# Mutating a nanobody against a head-tail joining protein

The target is the head-tail joining protein of an unclassified Caudoviricetes virus: MISIWLNRYRTGKLVRNYVKIHHLPRIGEELLMTDQRYRITDIVHEAVDDVGTWNTHIVVTDLGRPEW

The starting binder is a nanobody, numbered sequentially along its chain: QVQLVESGGGPVEAGGSLRLSCAASGRTSSIAVMAWFRQAPGKEREFLSVLLWEGGSASIADSVKGRFTMSRDPAKITVYLQMNGLKPEDTAVYYCAAADTLEIDDDEEKLGNADWGQGTQVTVSS

Structure prediction before any mutation:
């Protein structure tokens, strides 16, 4: 599992969740979490030291509830 | 389930320093963050610091910035709270938490599925 920041905007306000996931998704993929769909729009890897420590940020847009 | 054991509390004179430790055991692979909180008598539990387990970066609440720092030892699955320049108003029970998610919504940090330690007492005398 890997740790990532999930970044989304809700009414113009940034909401960030730090969570563990099984694999890194790709830009353009959808995330279905509980009853909410998200599209991955950006992935940013932030180097935080010179020895290979990175923070990964995933930016999503809200796609609404699943159609089925 | 994660078990957490805090240590390092006790009496200290104003202006003094303490280092708190919190060792995690059990299902530690689920830990995304570890955090420190405190609760003074008659007050609500106050957030102090959170550390992102991967990478070890930490943030500190404004109320104690410049005096308190958080760090970790990944080999021991342990976090520390270094407290300098202690004041009588720092008197509280200090709690360690481990959680599988952290949410930041504007000015508020929330822990998801947190396990808590029993706490360690810090008493700062004048």
């Amino acid at each position: 599992m890997i740790s990532i920041w999930l970044n989304r905007y809700r009414t113009g306000k940034l909401v960030r969740n730090y969570v563990k996931i099984h694999h890194l998704p790709r830009i353009g993929e959808e995330l279905l979490m509980t009853d909410q769909r998200y599209r991955i729009t950006d992935i940013v890897h932030e180097a935080v030291d010179d020895v290979g420590t990175w923070n990964t940020h995933i930016v999503v847009t809200d796609l609404g509830r699943p159609e089925w | 389930q994660v078990q957490l054991v805090e240590s390092g509390g006790g009496p200290v004179e104003a202006g003094g320093s303490l280092r708190l430790s919190c060792a995690a055991s059990g299902r530690t692979s689920s830990i995304a963050v570890m955090a420190w909180f405190r609760q003074a008598p008659g007050k609500e539990r106050e957030f102090l610091s959170v550390l992102l387990w991967e990478g070890g970066s930490a943030s500190i609440a404004d109320s104690v910035k410049g005096r308190f720092t958080m760090s970790r030892d990944p080999a021991k699955i342990t976090v520390y709270l270094q407290m300098n320049g202690l004041k009588p108003e720092d008197t509280a029970v200090y709690y360690c938490a481990a959680a599988d998610t952290l949410e930041i919504d504007d000015d508020e940090e929330k822990l998801g599925n947190a396990d808590w330690g029993q706490g360690t007492q810090v008493t700062v005398s004048s």

All structures and binding effects here are computed rather than measured, and may be mistaken.

## Round 1: S57L, I104D and D105E

Problem: How does the S57L, I104D, D105E variant compare with the starting design in predicted affinity?

Solution: It is predicted to match it closely, so the start remains the working design. In CDR3, D104 gives up packing on target W5 but keeps its backbone hydrogen bond with target R16 and adds a salt bridge there. E105 switches its salt bridge from target K13 to R10, which binder E103 also reaches. In CDR2, position 57 stays out of steady contact, while the G55 backbone bonds to target Y18. Gains and losses may cancel.

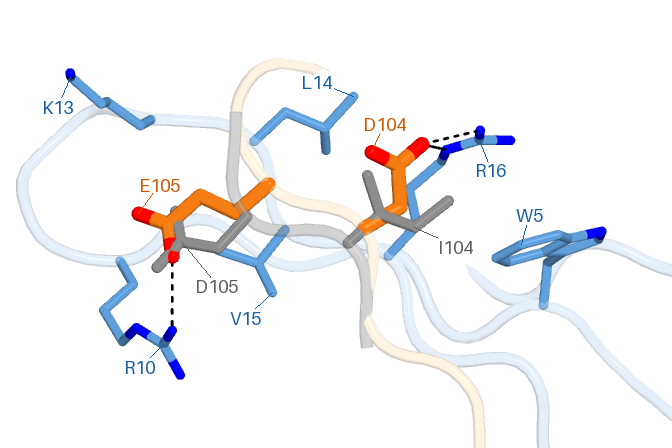
I104D and D105E near target W5, R10, K13 and R16, with old side chains gray, new ones orange and target residues blue. The close-ups each come from a single predicted structure, whose polar contacts are dashed; the text counts only contacts that most of the models share.

## Round 2: S30Y and L52W

Problem: Do S30Y and L52W give better predicted affinity than the working design has?

Solution: No, far poorer predicted affinity, and both are dropped. Originally, S30 in CDR1 grazes target K20, and L52 in CDR2 rests against target W5 and Y18. The variant cannot be placed reliably on the target. Tryptophan may overcrowd the leucine's site, though the tyrosine could also be responsible.

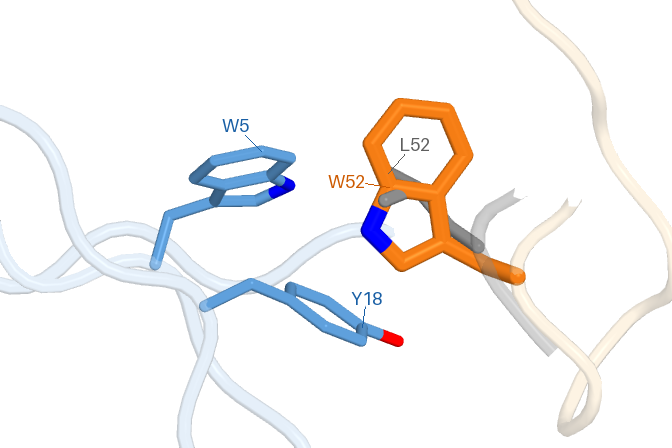
L52W with target W5 and Y18.

## Round 3: S29T and V33M

Problem: Choose one label for S29T with V33M: beneficial, detrimental or neutral.

Solution: Strongly detrimental in the prediction, so neither is kept. Both lie in CDR1, where S29 makes a backbone hydrogen bond to target K20 and V33 packs against target Y18. No dependable complex emerges. Threonine retains the same backbone groups, making the longer methionine a plausible but unproven culprit.

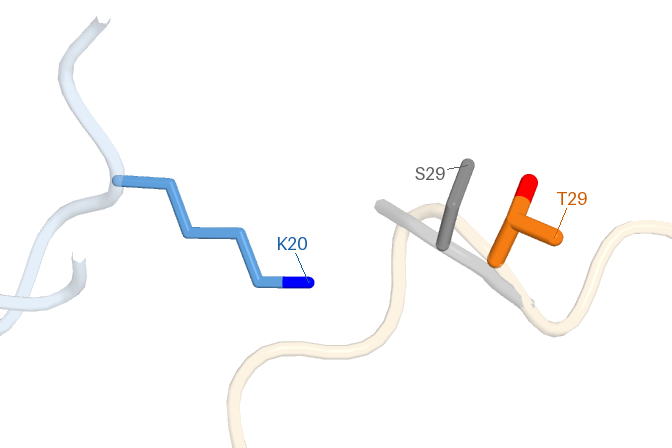
S29T with target K20.

## Round 4: E54R and G55A

Problem: True or false: the E54R, G55A variant is predicted to outperform the working design.

Solution: False, it is expected to underperform badly and is discarded. In CDR2, E54 hydrogen-bonds to target S3, and G55 brushes target T53. The variant's binding position is uncertain. Reversing the charge near target K20 could cause repulsion, but the alanine's share is unknown.

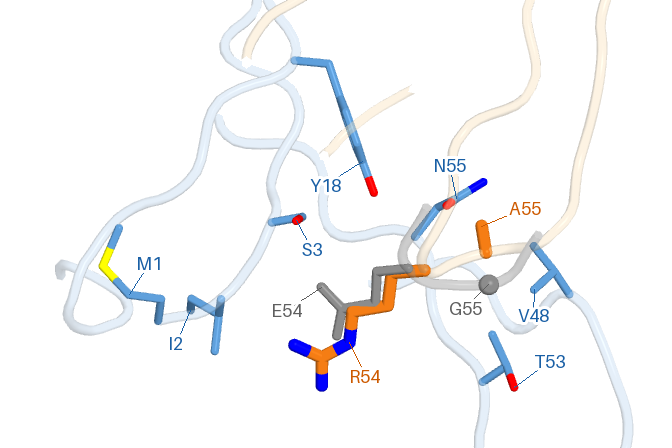
E54R and G55A with target S3, Y18, T53 and N55.

## Round 5: S29D and I31W

Problem: How does the S29D, I31W variant compare with the working design in predicted affinity?

Solution: The predictions are about level, and the working design stays. Both CDR1 positions hydrogen-bond to target K20 through their backbones before and after, which may explain their tolerance of such different side chains. Meanwhile, binder T101 trades its hydrogen bond to target Y18 for packing on V19.

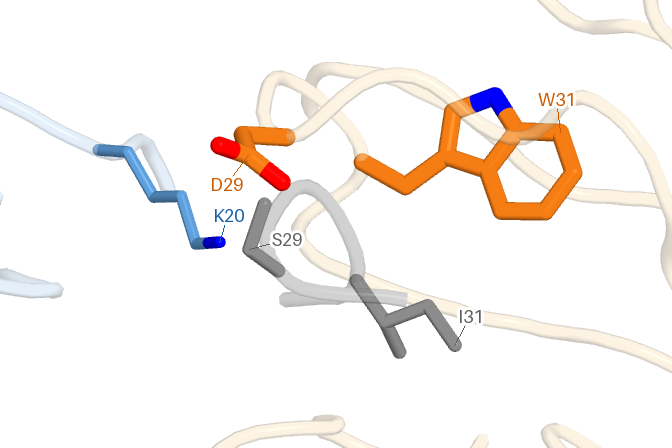
S29D and I31W with target K20.

## Round 6: T101I

Problem: Does T101I improve on the working design's predicted affinity?

Solution: No, predicted affinity is about equal, so threonine stays. This CDR3 residue hydrogen-bonds to the backbone of target Y18. Isoleucine has no hydroxyl and instead packs against target N17 and V19, apparently an even exchange.

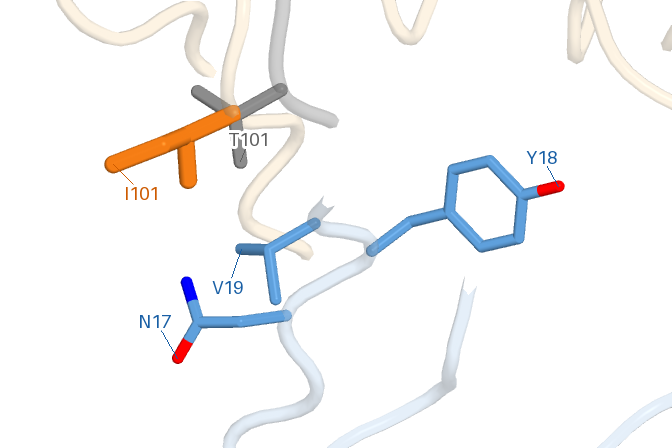
T101I with target N17, Y18 and V19.

## Round 7: E54D

Problem: Is E54D best labelled beneficial, detrimental or neutral?

Solution: Beneficial, as modelled, and E54D joins the working design. Aspartate keeps the glutamate's hydrogen bond and packing with target S3, and the neighboring binder G55 gains a backbone hydrogen bond to target Y18. One methylene shorter, the acid may let CDR2 settle more snugly while preserving its charge.

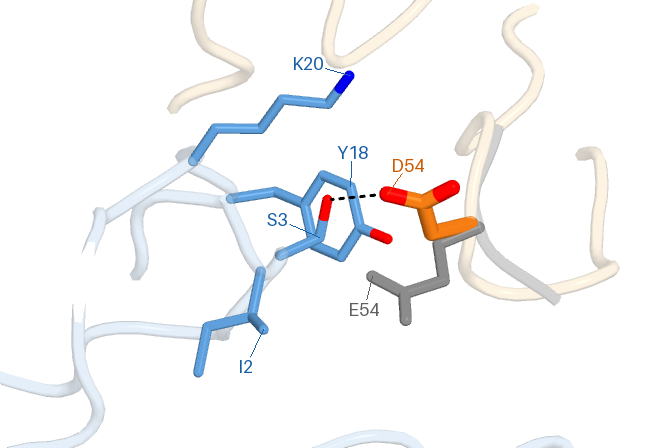
E54D with target S3, Y18 and K20.

## Round 8: L52I, D54A and L102F

Problem: True or false: the L52I, D54A, L102F variant is predicted to outperform the working design.

Solution: False, it is predicted to do far worse, and all three are dropped. The mutations reshape the CDR2 residue against target W5 and Y18, remove the acid bonded to target S3, and enlarge the CDR3 residue whose backbone pairs with Y18. Without a credible modelled complex, this round cannot apportion the damage.

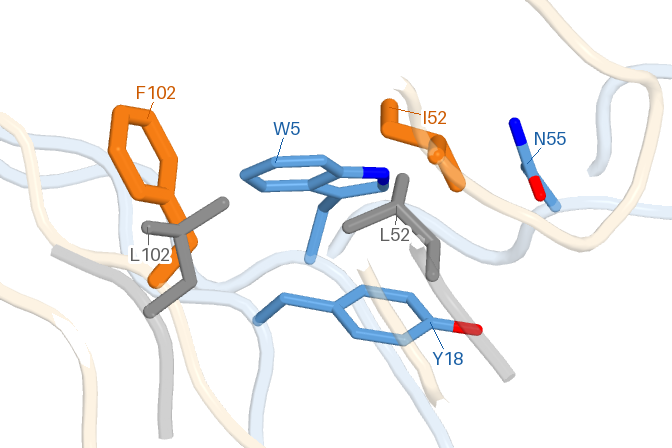
L102F and L52I with target W5, Y18 and N55.

## Round 9: L52I

Problem: How does L52I alone compare with the working design in predicted affinity?

Solution: It falls far short in the prediction, so leucine stays. L52 packs on target W5 and Y18, whereas the isoleucine variant finds no convincing placement. The two are isomers, but isoleucine branches nearer the backbone, suggesting that this aromatic patch selects for shape. This mutation could by itself account for round 8.

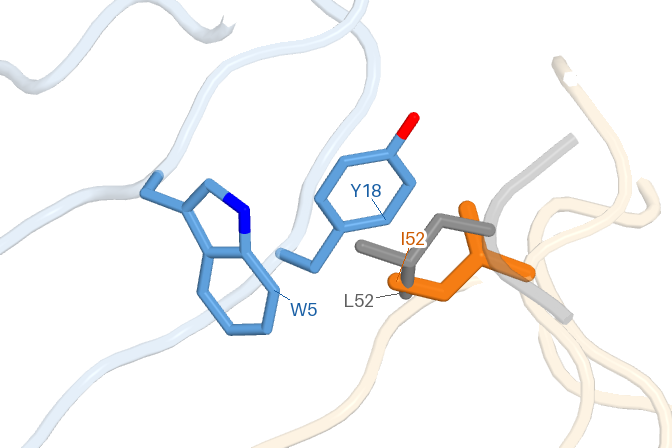
L52I with target W5 and Y18.

## Round 10: G55I and T101N

Problem: Do G55I and T101N improve on the working design's predicted affinity?

Solution: Yes, better predicted affinity, and both are carried forward. In CDR2, I55 replaces glycine's backbone hydrogen bond to target Y18 with packing on Y18 and target N55. In CDR3, N101 exchanges the bond to the Y18 backbone for one to target N17, and packs on V19. Binder D54 also gains a salt bridge with target K20. Added nonpolar contact and new polar pairings may both help, but neither mutation is tested alone.

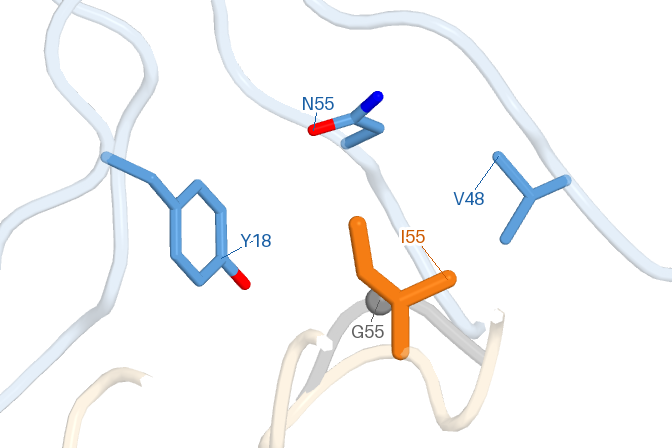
G55I with target Y18, V48 and N55.

## Round 11: S29K, L102I and D105E

Problem: Choose one label for S29K, L102I and D105E together: beneficial, detrimental or neutral.

Solution: Neutral by prediction, so none is adopted. K29 keeps the backbone bond to target K20. I102 keeps the backbone pairing with target Y18 and also packs on it, while binder I55 loses its Y18 contact. Binder E105 and E103 gain salt bridges with target R10, but E103 loses its bond to target N17. As in round 1, reaching R10 brings no evident net gain.

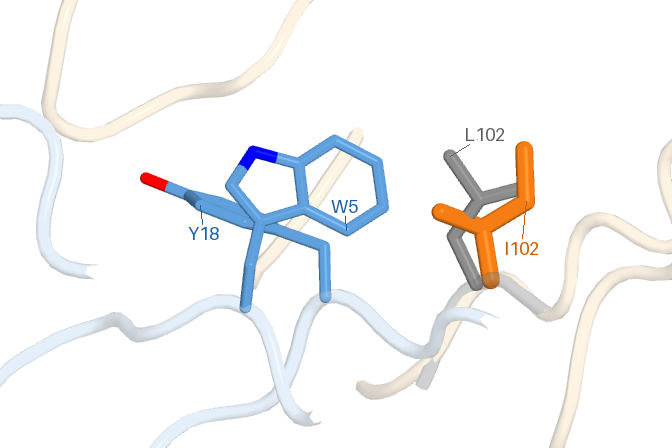
L102I with target W5 and Y18.

## Round 12: I31V and E103G

Problem: True or false: the I31V, E103G variant is predicted to outperform the working design.

Solution: False, the two are expected to tie, and the working design is unchanged. V31 retains the backbone bond to target K20. In CDR3, glycine removes a salt bridge with target R8, a hydrogen bond to N17 and packing on V15 and N17, leaving only glancing contact. Those glutamate interactions may be worth little, perhaps because water competes for them.

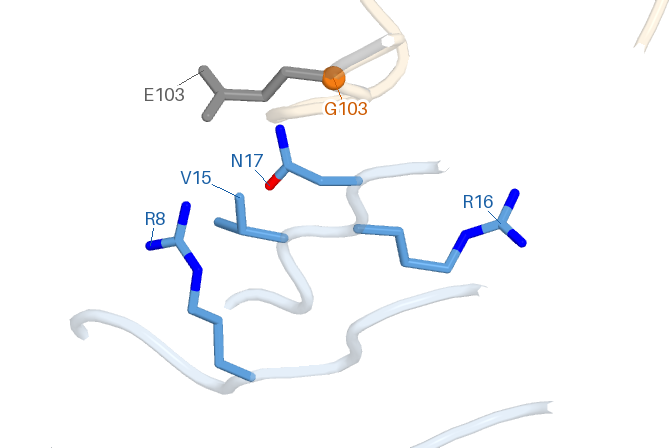
E103G with target R8, V15, R16 and N17.

## Round 13: D54L and L102H

Problem: How does the D54L, L102H variant compare with the working design in predicted affinity?

Solution: It is predicted to fall well below it and is set aside. L54 still touches target S3 but cannot make aspartate's hydrogen bonds to S3 or its salt bridge with K20. H102 preserves the backbone pairing with target Y18, while binder I55 loses contact with that ring. Losing the acid is a likely cause, although histidine may contribute.

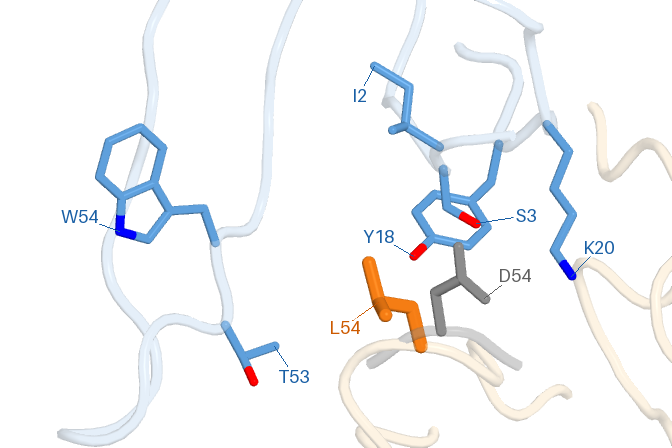
D54L with target S3, Y18 and K20.

## Round 14: I55L and L102R

Problem: Do I55L and L102R improve on the working design's predicted affinity?

Solution: No, poorer predicted affinity, and neither is kept. L55 packs on target Y18 and N55 just as isoleucine does. R102 keeps its backbone pairing with Y18 and reaches target W5, and binder N101 adds packing on target N17. The contacts do not explain the decline. A charge beside the aromatic patch, or the altered branching at 55, could be unfavorable.

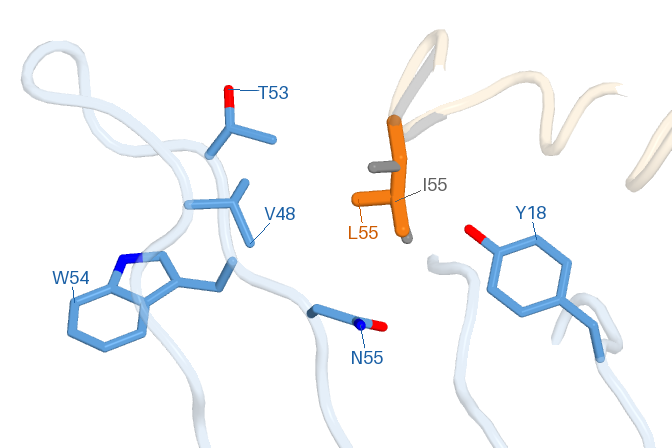
I55L with target Y18, V48, T53 and N55.

## Round 15: D100F

Problem: Is D100F best labelled beneficial, detrimental or neutral?

Solution: Detrimental, as modelled, so aspartate stays. D100 in CDR3 only skims target Y18, V19 and K20. Phenylalanine packs on V19 and forms a backbone hydrogen bond with K20, while binder E103 loses its bond to target N17. These contacts offer no clear explanation; aspartate may support the loop's shape or complement the target's nearby positive charge.

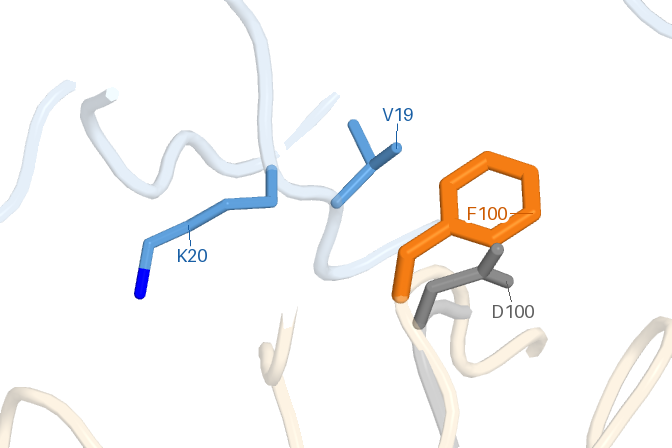
D100F with target V19 and K20.

## Round 16: I104T

Problem: True or false: I104T is predicted to outperform the working design.

Solution: False, a tie is predicted, and isoleucine remains. Threonine, similarly branched, preserves both the packing on target W5 and the backbone bond with R16, which probably explains the tolerance. Further along CDR3, D105 shifts from target V15 to K13, and D106 loses a salt bridge with K13.

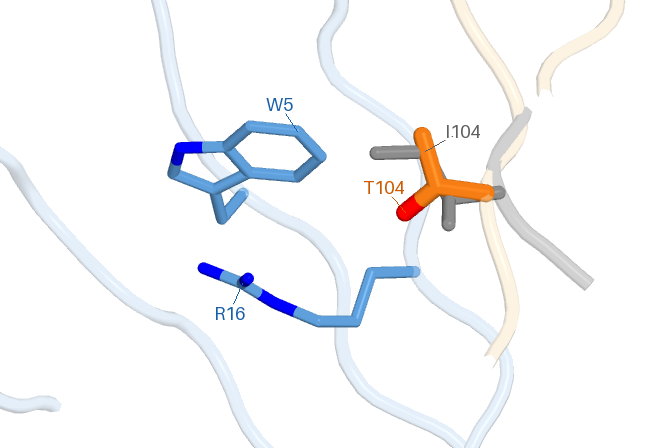
I104T with target W5 and R16.

## Round 17: L102K

Problem: How does L102K compare with the working design in predicted affinity?

Solution: It falls far short in the prediction, so leucine is retained. The backbone pairing with target Y18 survives, and binder D106 loses its salt bridge with target K13. That bridge also disappears in round 16 without penalty, so the contacts hardly explain the drop. Given the tie involving isoleucine and the declines involving histidine and arginine, position 102 may prefer an aliphatic side chain.

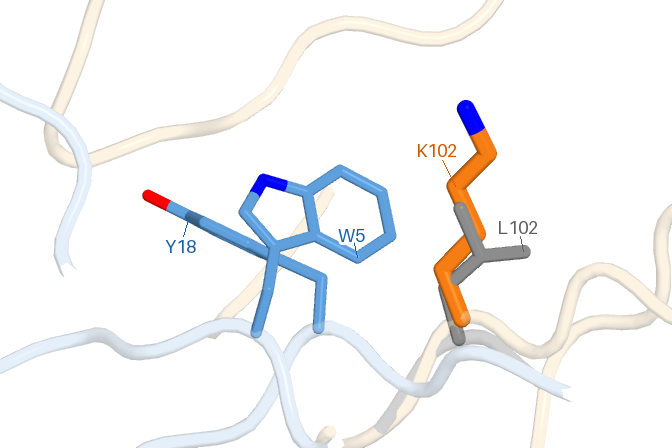
L102K with target W5 and Y18.

## Round 18: S30P, E103Y and I104V

Problem: Do S30P, E103Y and I104V improve on the working design's predicted affinity?

Solution: Yes, better predicted affinity, and all three are adopted. Where serine barely reaches target K20, P30 packs on both K20 and M1, although binder S29 and I31 lose their backbone bonds to K20. Y103 keeps the packing on target V15 but gives up R8 and N17. V104 retains the contacts with target W5 and R16, and binder I55 shifts from target Y18 toward T53. Proline may stiffen CDR1 in a useful shape, but the credit cannot be divided among the three.

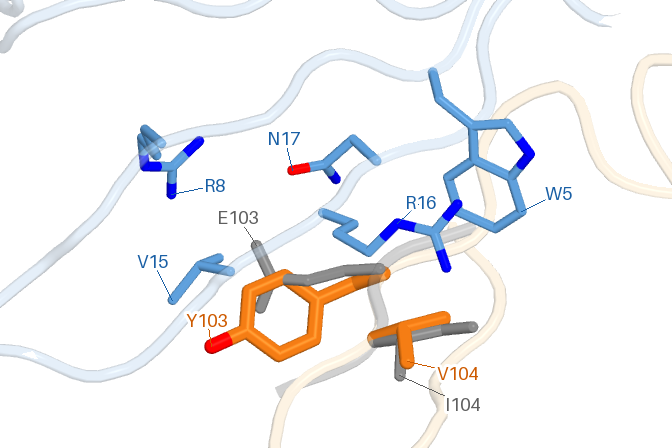
E103Y and I104V with target W5, R8, V15, R16 and N17.

## The resulting design

The best design overall carries S30P, E54D, G55I, T101N, E103Y and I104V: QVQLVESGGGPVEAGGSLRLSCAASGRTSPIAVMAWFRQAPGKEREFLSVLLWDIGSASIADSVKGRFTMSRDPAKITVYLQMNGLKPEDTAVYYCAAADNLYVDDDEEKLGNADWGQGTQVTVSS

It is predicted to bind far better than the start, with moderate confidence in the modelled interface.

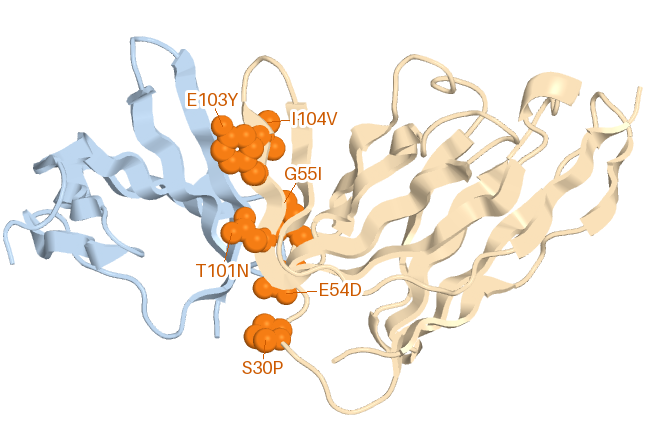
The final complex, with the target pale blue, the binder pale orange and the mutated side chains as orange spheres.

## What this target wants from a binder

The predictions favor a CDR3 that lies along a target strand, with the backbones of binder 102 and 104 bonded to target Y18 and R16. Position 102 suits an aliphatic residue such as leucine, and 104 a compact branched one against target W5. Flanking these in the best design, binder N101 bonds to target N17 and binder Y103 rests on target V15.

In CDR2, they favor leucine at 52 against target W5 and Y18, and a short acid at 54 to engage target S3 and K20. Isoleucine at 55, packing on target V48, T53 and N55, and proline at 30 in CDR1, against target M1 and K20, both belong to improved combinations, though neither is tested alone. Binder positions 29 and 31 appear tolerant, and salt bridges to target R8, R10 and K13 show little predicted value.

The clearest mutations to avoid are L52I, L102K and D100F, each predicted to weaken binding by itself. Removing the acid at 54, enlarging 33 or 52, and placing other polar or aromatic residues at 102 also look unfavorable, though that evidence comes only from combined mutations.